The target is the zinc-dependent sulfurtransferase SufU from Bacillus subtilis.

Target sequence: MSFNANLDTLYRQVIMDHYKNPRNKGVLNDSIVVDMNNPTCGDRIRLTMKLDGDIVEDAKFEGEGCSISMASASMMTQAIKGKDIETALSMSKIFSDMMQGKEYDDSIDLGDIEALQGVSKFPARIKCATLSWKALEKGVAKEEGGN

Starting minibinder: MTEEEIEEIADLLLDLWLIMTGAAFNLEDYADPTEEDFYRIVAADIRAYGPSEEDARKIIRFALEKFRELLQ

Predicted starting complex, target first:
Amino acid sequence: MSFNANLDTLYRQVIMDHYKNPRNKGVLNDSIVVDMNNPTCGDRIRLTMKLDGDIVEDAKFEGEGCSISMASASMMTQAIKGKDIETALSMSKIFSDMMQGKEYDDSIDLGDIEALQGVSKFPARIKCATLSWKALEKGVAKEEGGN
Amino acid sequence: MTEEEIEEIADLLLDLWLIMTGAAFNLEDYADPTEEDFYRIVAADIRAYGPSEEDARKIIRFALEKFRELLQ
């Protein structure tokens, strides 16, 4: 009997790799600091970012939470590092569209973030996946004059 | 809720449960989860679909049947 190949709604192997082997885990010194939490599921993240002009020079995260929120933070920090702020915010907008189940601009390479596309099928988990991106947006606003 | 809808939701929630628990990594280490073990992880997700209590139980039972098939 052949198994149903459609069981991979989520790209489980990619998500679990980022959860078990997180990229950019840690805390940067002398950086923009953002703490975010999701009270519904208890996820929490600290994002630390260092900018060089308009470039995200470095980004690290710490936190506790579900596999989706932690993997999303790992994927997000990996994707934005070395990018200009405008590109990083564009990635955040594309991810928001992805979570709404909309078509999104695939001309920007999102890397492993595409593994989360199936989270749109779980309305209660969208906040888990977006937590790190909300932290990014808040961190950029802090740098732009404390907005 | 139709039987087809119940089965489809159960497949989705099983996939989510495997990610949330880490069972996707080592299926054999998670043999024989109870309905409560499953529900505890995905209660909010079941609620978001809005099934009756009876349909929610059917979803959970179907998902656990599918999980046991993966173990074989």
């Amino acid at each position: 009997m052949s198994f149903n190949a459609n069981l991979d709604t989520l790209y489980r192997q990619v998500i679990m790799d980022h959860y078990k082997n997180p990229r950019n885990k840690g805390v940067l010194n002398d950086s923009i600091v953002v703490d975010m939490n999701n009270p519904t599921c208890g996820d929490r993240i600290r994002l630390t970012m260092k900018l060089d002009g308009d470039i995200v020079e470095d980004a690290k995260f710490e936190g506790e939470g579900c596999s989706i929120s932690m993997a999303s933070a790992s994927m997000m920090t990996q994707a934005i590092k070395g990018k200009d702020i405008e590109t990083a915010l564009s990635m955040s907008k594309i991810f928001s569209d992805m979570m709404q189940g909309k078509e999104y601009d695939d001309s920007i390479d999102l890397g492993d973030i595409e593994a989360l596309q199936g989270v749109s099928k779980f309305p209660a988990r969208i906040k888990c996946a977006t937590l790190s991106w909300k932290a990014l947006e808040k961190g950029v606003a802090k740098e732009e004059g404390g907005n | 809720m139709t039987e087809e809808e119940i089965e489809e939701i159960a497949d989705l929630l099983l996939d989510l449960w495997l990610i949330m628990t880490g069972a996707a990594f080592n299926l054999e280490d998670y043999a024989d989860p109870t309905e409560e073990d499953f529900y505890r992880i995905v209660a909010a997700d079941i609620r978001a679909y809005g099934p009756s209590e009876e349909d929610a139980r059917k979803i959970i039972r179907f998902a656990l049947e599918k999980f046991r098939e993966l173990l074989q």

Every structure and outcome here is a computer prediction, with nothing measured in a lab.

## Mutant 1

Binder I19 contacts target R12, M16 and S67, while I41's backbone and D45's carboxylate engage target R125. Would the I19->L, I41->V, D45->E mutant be predicted to bind less well than its parent, the starting design?

Yes, the prediction is weaker, so the parent stays. No reliable binding arrangement emerges to explain why.

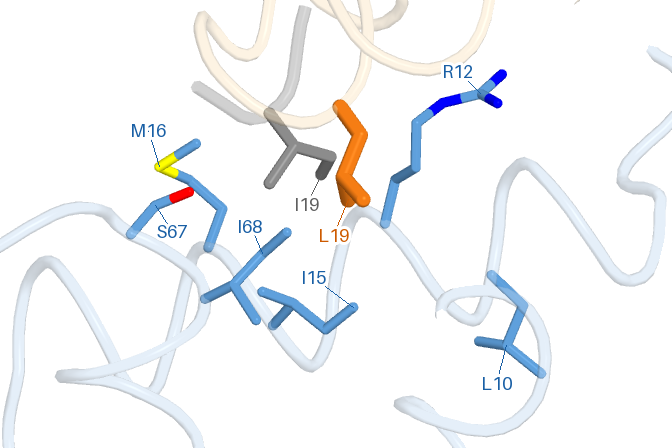
I19->L with target R12, M16 and S67, showing the old side chain gray, the new one orange and target residues blue. Here and below, any dashes link polar atoms that lie close in one sampled model; the text follows the consensus of the predictions, so the two can differ.

## Mutant 2

Binder L18 and I19 rest against target R12, loop residue A24 grazes it, and D11 has no steady partner. Could D11->E, L18->M, I19->L and A24->D tighten the modelled hold?

Yes, a far tighter hold is predicted, and this becomes the parent. D24 forms a salt bridge with R12, M18 stays against it, and E11 remains free. L19 nestles among target L10, R12, I15 and I68. Charge pairing and better hydrophobic packing plausibly share the credit.

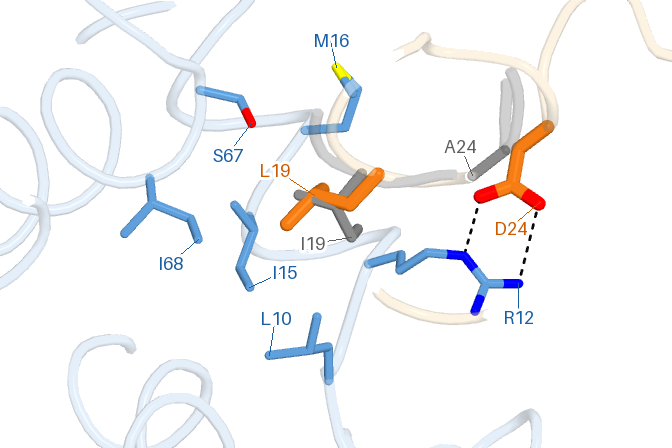
I19->L and A24->D with target L10, R12, I15 and I68.

## Mutant 3

Binder D15 pairs with target R12 and hydrogen-bonds to the T9 and L10 backbone, D45 pairs with target R125, and K66 is free. Is predicted binding preserved with D15->S, D45->E and K66->L?

It is preserved and improved in the prediction, so all three carry forward. S15 touches target L7, L66 brushes N4, and E45 hydrogen-bonds to the target's A124 and R125 backbone. Binder E11 now reaches target N4 and N6. The smaller serine and longer glutamate may let the helices settle better.

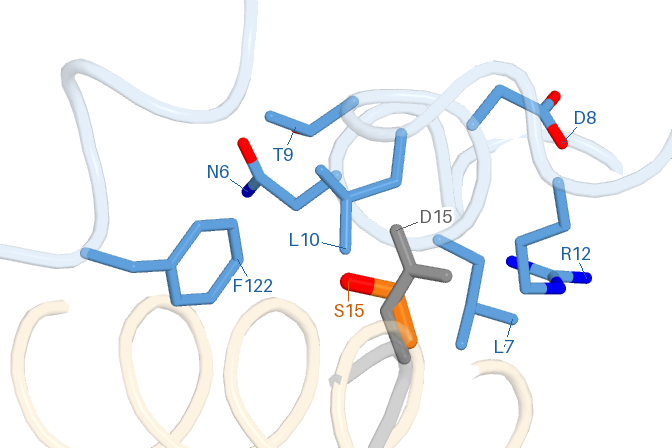
D15->S with target L7, T9, L10 and R12.

## Mutant 4

Binder L13 grazes target F122, M20 lies against I68 and R125, I41's backbone bonds to R125, and K58 is free. Would modelled binding be better or worse after L13->F, M20->E, I41->V and K58->R?

Far worse, by prediction. E20 bonds to target S67 and R125, but binder E11 loses target N4 and N6. That loss may outweigh the new bonds, though no single mutation can be blamed.

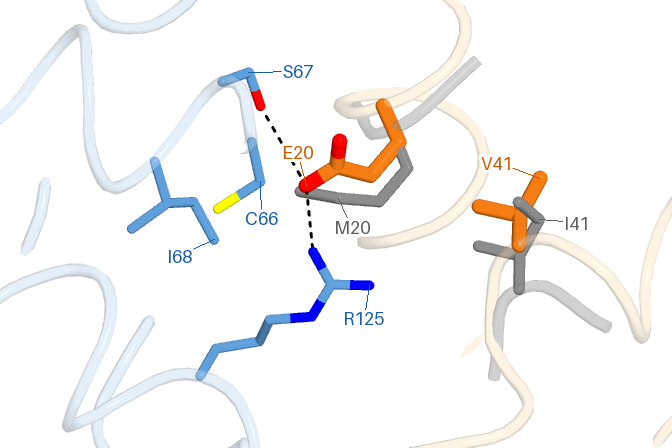
M20->E and I41->V with target S67, I68 and R125.

## Mutant 5

Binder L12 touches target N6, T9 and F122, S15 meets L7, and L19 and D24 both contact R12. Do L12->Q, S15->Q, L19->Y and D24->W weaken predicted binding?

Yes, greatly, and the model cannot place the binder with confidence. Tryptophan cannot replace D24's charge, and tyrosine may crowd L19's hydrophobic niche.

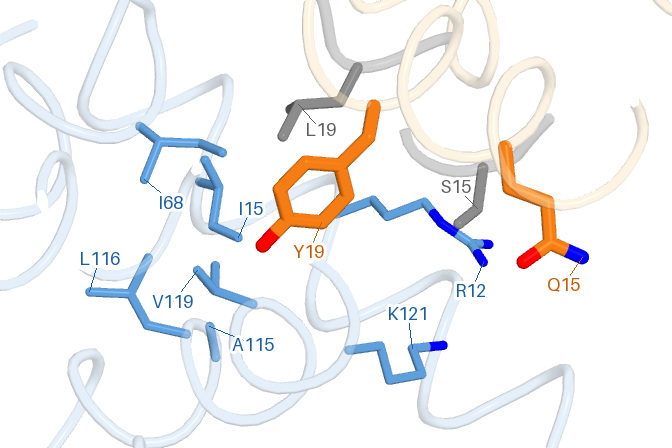
L19->Y and S15->Q with target R12, I15 and I68.

## Mutant 6

Binder L13 skims target F122, M20 contacts I68 and R125, and Y49 hydrogen-bonds to the target's K121 backbone. What would you expect from L13->F, M20->E and Y49->K?

Expect weaker binding. E20 again bonds to target S67 and R125, but F13 and K49 find no steady partners, and binder A48 loses target P123. A looser second helix is a plausible cause.

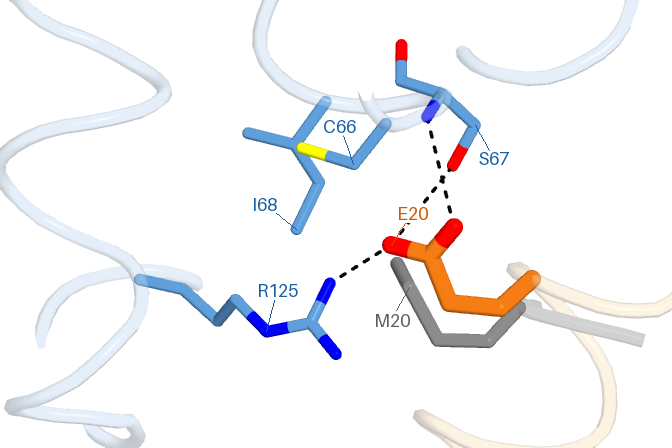
M20->E with target S67, I68 and R125.

## Mutant 7

Binder L19 sits among target L10, R12, I15 and I68, D24 pairs with R12, and F25 covers target Q13 and M16. Would the L19->K, D24->Y, F25->H mutant be expected to bind less well than the parent?

Yes, far less well in the model, with no dependable placement. Putting lysine into a largely hydrophobic patch beside an arginine, while removing that arginine's acidic partner, is probably costly.

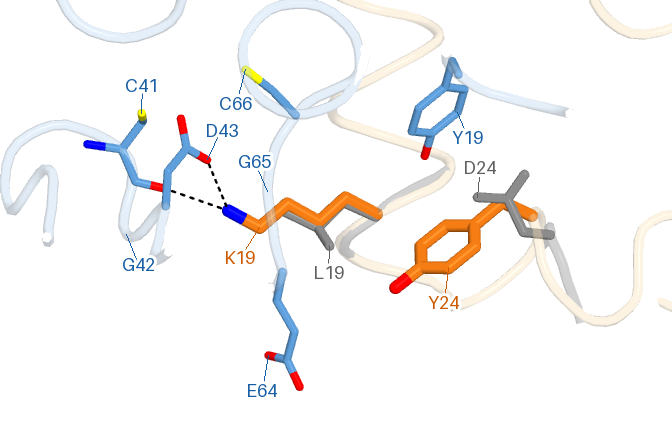
L19->K and D24->Y with target Y19, C41, D43 and E64, the old binder overlaid on the new pose.

## Mutant 8

Binder L19 and M20 share target I68, F25 touches target Q13 and M16, and E53 has no partner. Could L19->I, M20->E, F25->L and E53->P give a tighter computed hold?

No, a much looser one is predicted. I19 trades target I68 for M16, E20 also leaves I68, L25 keeps only M16, and binder M18 loses target R12. Poorer packing may contribute, and proline may disturb the third helix.

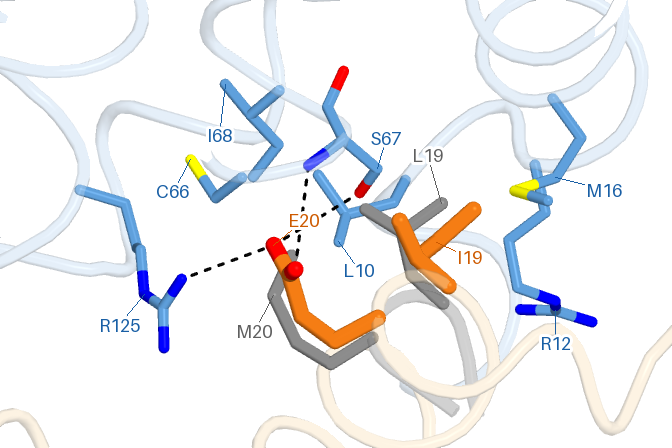
L19->I and M20->E with target R12, M16, I68 and R125.

## Mutant 9

Binder L12, S15, M18 and M20 contact target F122, L7, R12 and I68, respectively. Does modelled binding survive L12->I, S15->Y, M18->R and M20->D?

No, it is predicted to fall sharply. Y15 reaches target D8, R12 and F122, and D20 pairs with R125, but R18 puts positive charge beside target R12. That repulsion likely hurts, as may binder E11's separation from target N4 and N6.

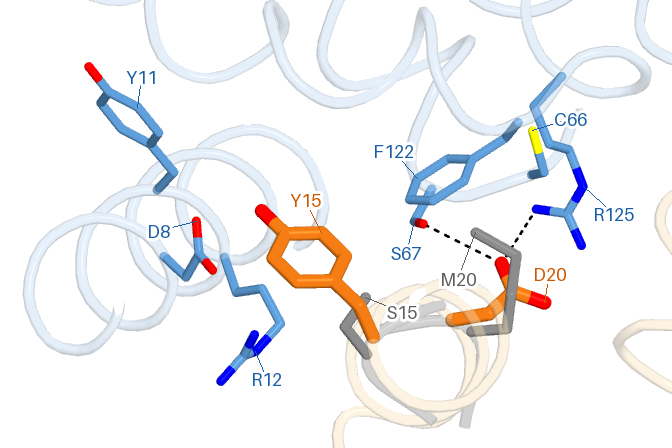
S15->Y and M20->D with target D8, R12, F122 and R125.

## Mutant 10

Binder L19 and M20 lean on target I68, D24 on R12, and F25 on Q13 and M16. Would predicted binding improve or worsen after L19->I, M20->E, D24->S and F25->E?

It worsens greatly in the model, and the complex is too uncertain to interpret. Serine cannot keep the R12 salt bridge, and isoleucine may fit less well than leucine.

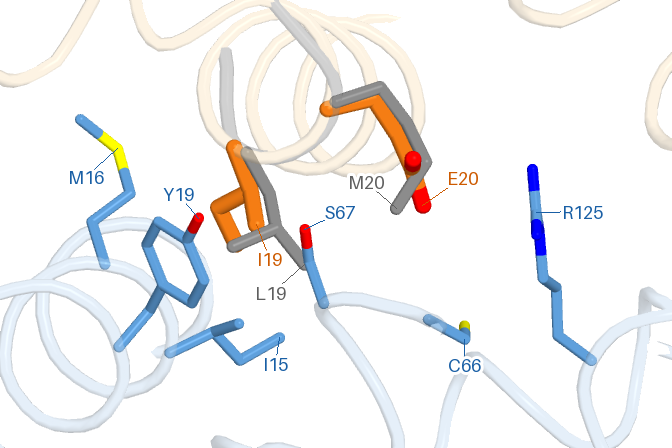
L19->I and M20->E with target I15, M16, S67 and R125, the old binder overlaid on the new pose.

## Mutant 11

Binder E11 hydrogen-bonds to target N6, M18 touches R12, E45 bonds to the target's A124 and R125 backbone, and L66 grazes N4. Do E11->H, M18->Q, E45->I and L66->Q weaken computed binding?

Yes, the predicted loss is large, with no trustworthy arrangement. One possible reason is that isoleucine's side chain cannot accept the hydrogen bonds that glutamate did.

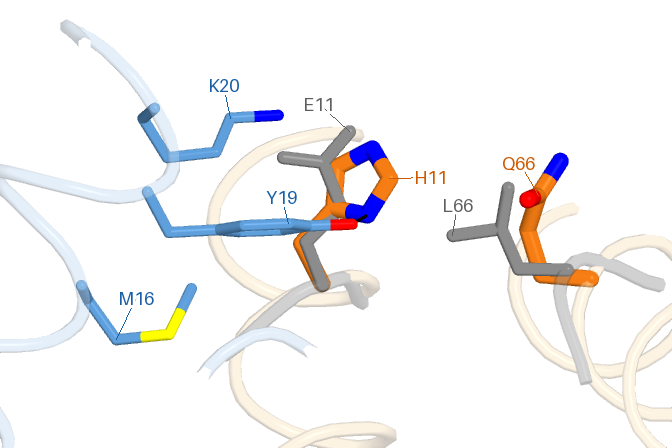
E11->H and L66->Q with target M16, Y19 and K20, the old binder overlaid on the new pose.

## Mutant 12

Binder S15 touches target L7, L19 fills the patch around target I15 and I68, and F25 covers Q13 and M16. What should follow from S15->Q, L19->E and F25->N?

Expect much weaker binding. The placement is unreliable, but burying glutamate among hydrophobic side chains probably costs more than nearby target R12 can repay.

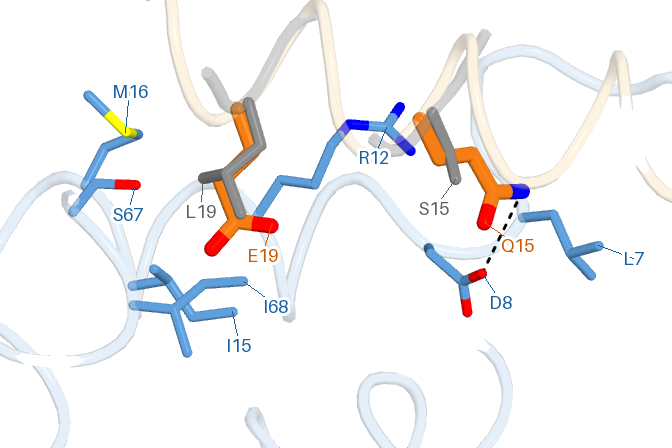
L19->E and S15->Q with target L7, R12, I15 and I68.

## Mutant 13

Binder L12, L16 and E45 all contact target F122, L16 also meets L10 and R125, and M18 touches R12. Would the L12->Q, L16->D, M18->V, E45->S mutant be predicted to bind less well?

Yes, far less well, and the model finds no convincing fit. Replacing two leucines with polar residues likely strips hydrophobic cover from F122.

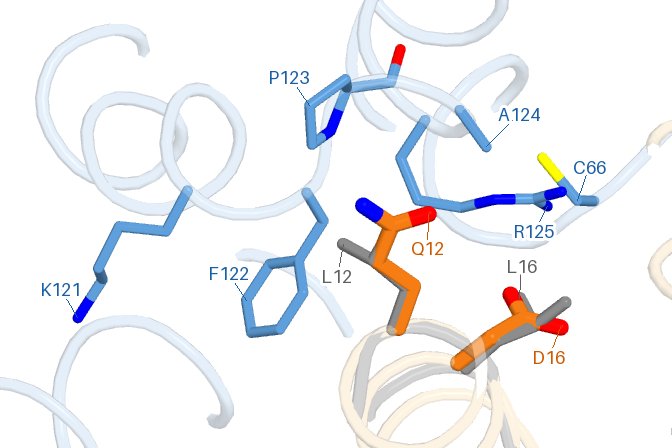
L12->Q and L16->D with target K121, F122 and R125, the old binder overlaid on the new pose.

## Mutant 14

Binder E11 contacts target N4 and N6, S15 meets L7, and L19 and D24 engage R12. Could E11->D, S15->D, L19->I and D24->A tighten the predicted hold?

No, the modelled hold is far looser and its geometry uncertain. All four restore starting residues, presumably undoing earlier gains, including the loop's salt bridge.

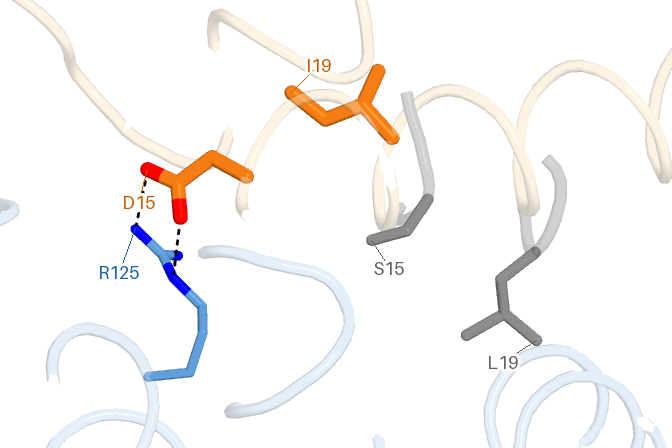
L19->I and S15->D with target R125, the old binder overlaid on the new pose.

## Mutant 15

Binder M20 touches target I68 and R125, D24 pairs with R12, and A44 brushes A124. Is computed binding preserved with M20->E, D24->Y and A44->G?

No, a steep drop is predicted, without a clear binding mode. Losing D24's charge is a likely contributor, and glycine may destabilize the second helix.

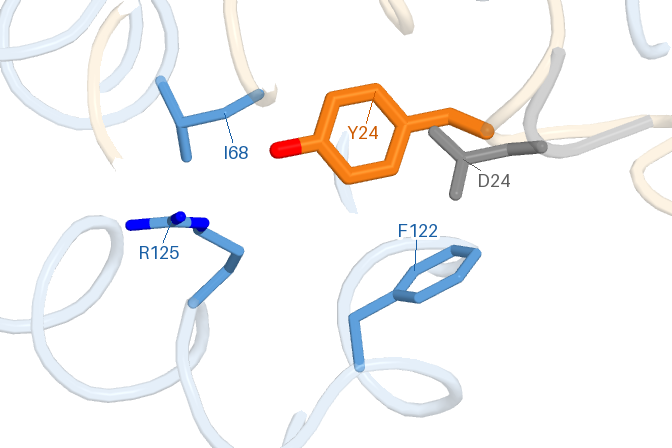
D24->Y with target I68, F122 and R125, the old binder overlaid on the new pose.

## Mutant 16

Binder E8 grazes target N6, M18 and D24 contact R12, and E45 lies against F122 and A124. Would modelled binding be better or worse after E8->H, M18->Y, D24->W and E45->F?

Much worse, apparently, with no credible complex predicted. Aromatic rings probably cannot compensate for the lost carboxylates at 24 and 45.

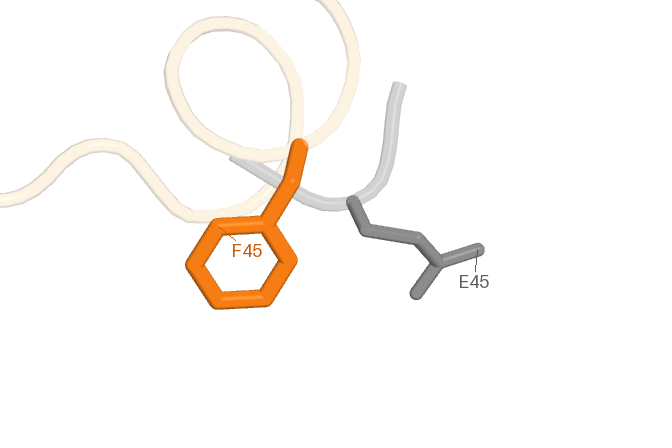
E45->F with the old binder overlaid on the new pose and no target residue near enough to draw.

## Mutant 17

Binder M20 contacts target I68 and R125, F25 covers Q13 and M16, I41's backbone bonds to R125, and D29 is free. What would you expect from M20->E, F25->E, D29->K and I41->V?

Expect slightly stronger binding, so these mutations are kept. Binder E20 and E45 form salt bridges with target R125, and E25 forms one with target K20. V41 retains the backbone bond, and K29 stays free. Charge pairing may narrowly outweigh the lost packing. Since M20->E, F25->E and I41->V also occur in poorer mutants, their value may depend on the accompanying mutations.

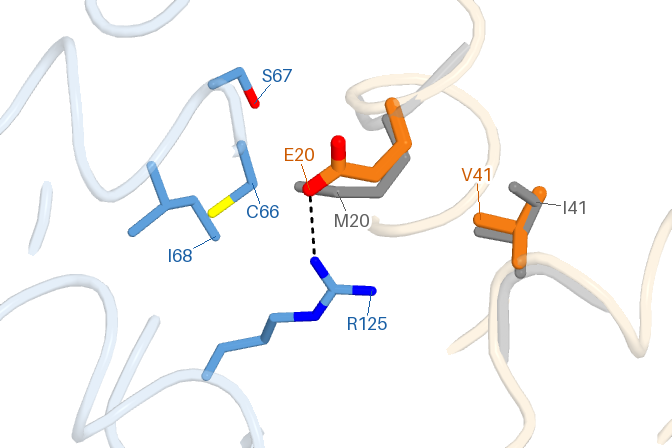
M20->E and I41->V with target S67, I68 and R125.

## What SufU wants from a binder

Mutant 17 is the best overall, building on mutants 2 and 3. It is predicted to bind far better than the start, with moderate confidence in its interface.

Final sequence: MTEEEIEEIAELLLSLWMLETGADENLEKYADPTEEDFYRVVAAEIRAYGPSEEDARKIIRFALELFRELLQ

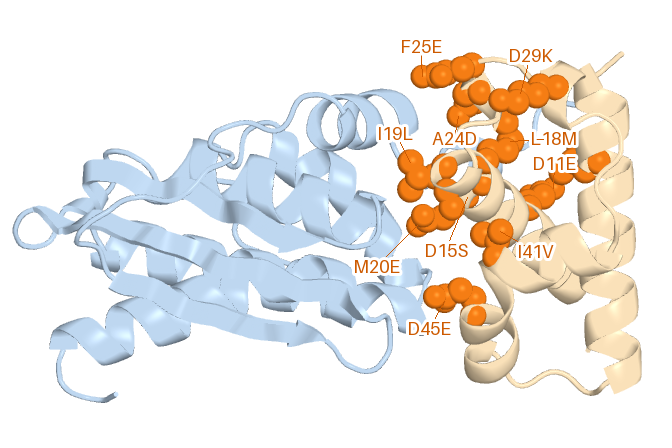
The final complex, with the target pale blue, the binder pale orange and side chains that differ from the start as orange spheres.

The predictions favor a hydrophobic face on the binder's first helix: L12 and L16 against target F122, L19 against I15 and I68, and M18 alongside R12. A small serine at 15 suits target L7.

Around that face they favor acids, with binder D24 facing target R12, E45 at A124 and R125, and E11 at N6. Binder E20 and E25 belong to only a slight combined gain, while Y49 supplies a hydrogen bond to target K121.

They disfavor charged or aromatic residues at binder position 19, polar replacements at 12 and 16, positive charge beside target R12, and loss of the acids at 24 and 45. Because the mutations always come in groups, each of these preferences remains an inference.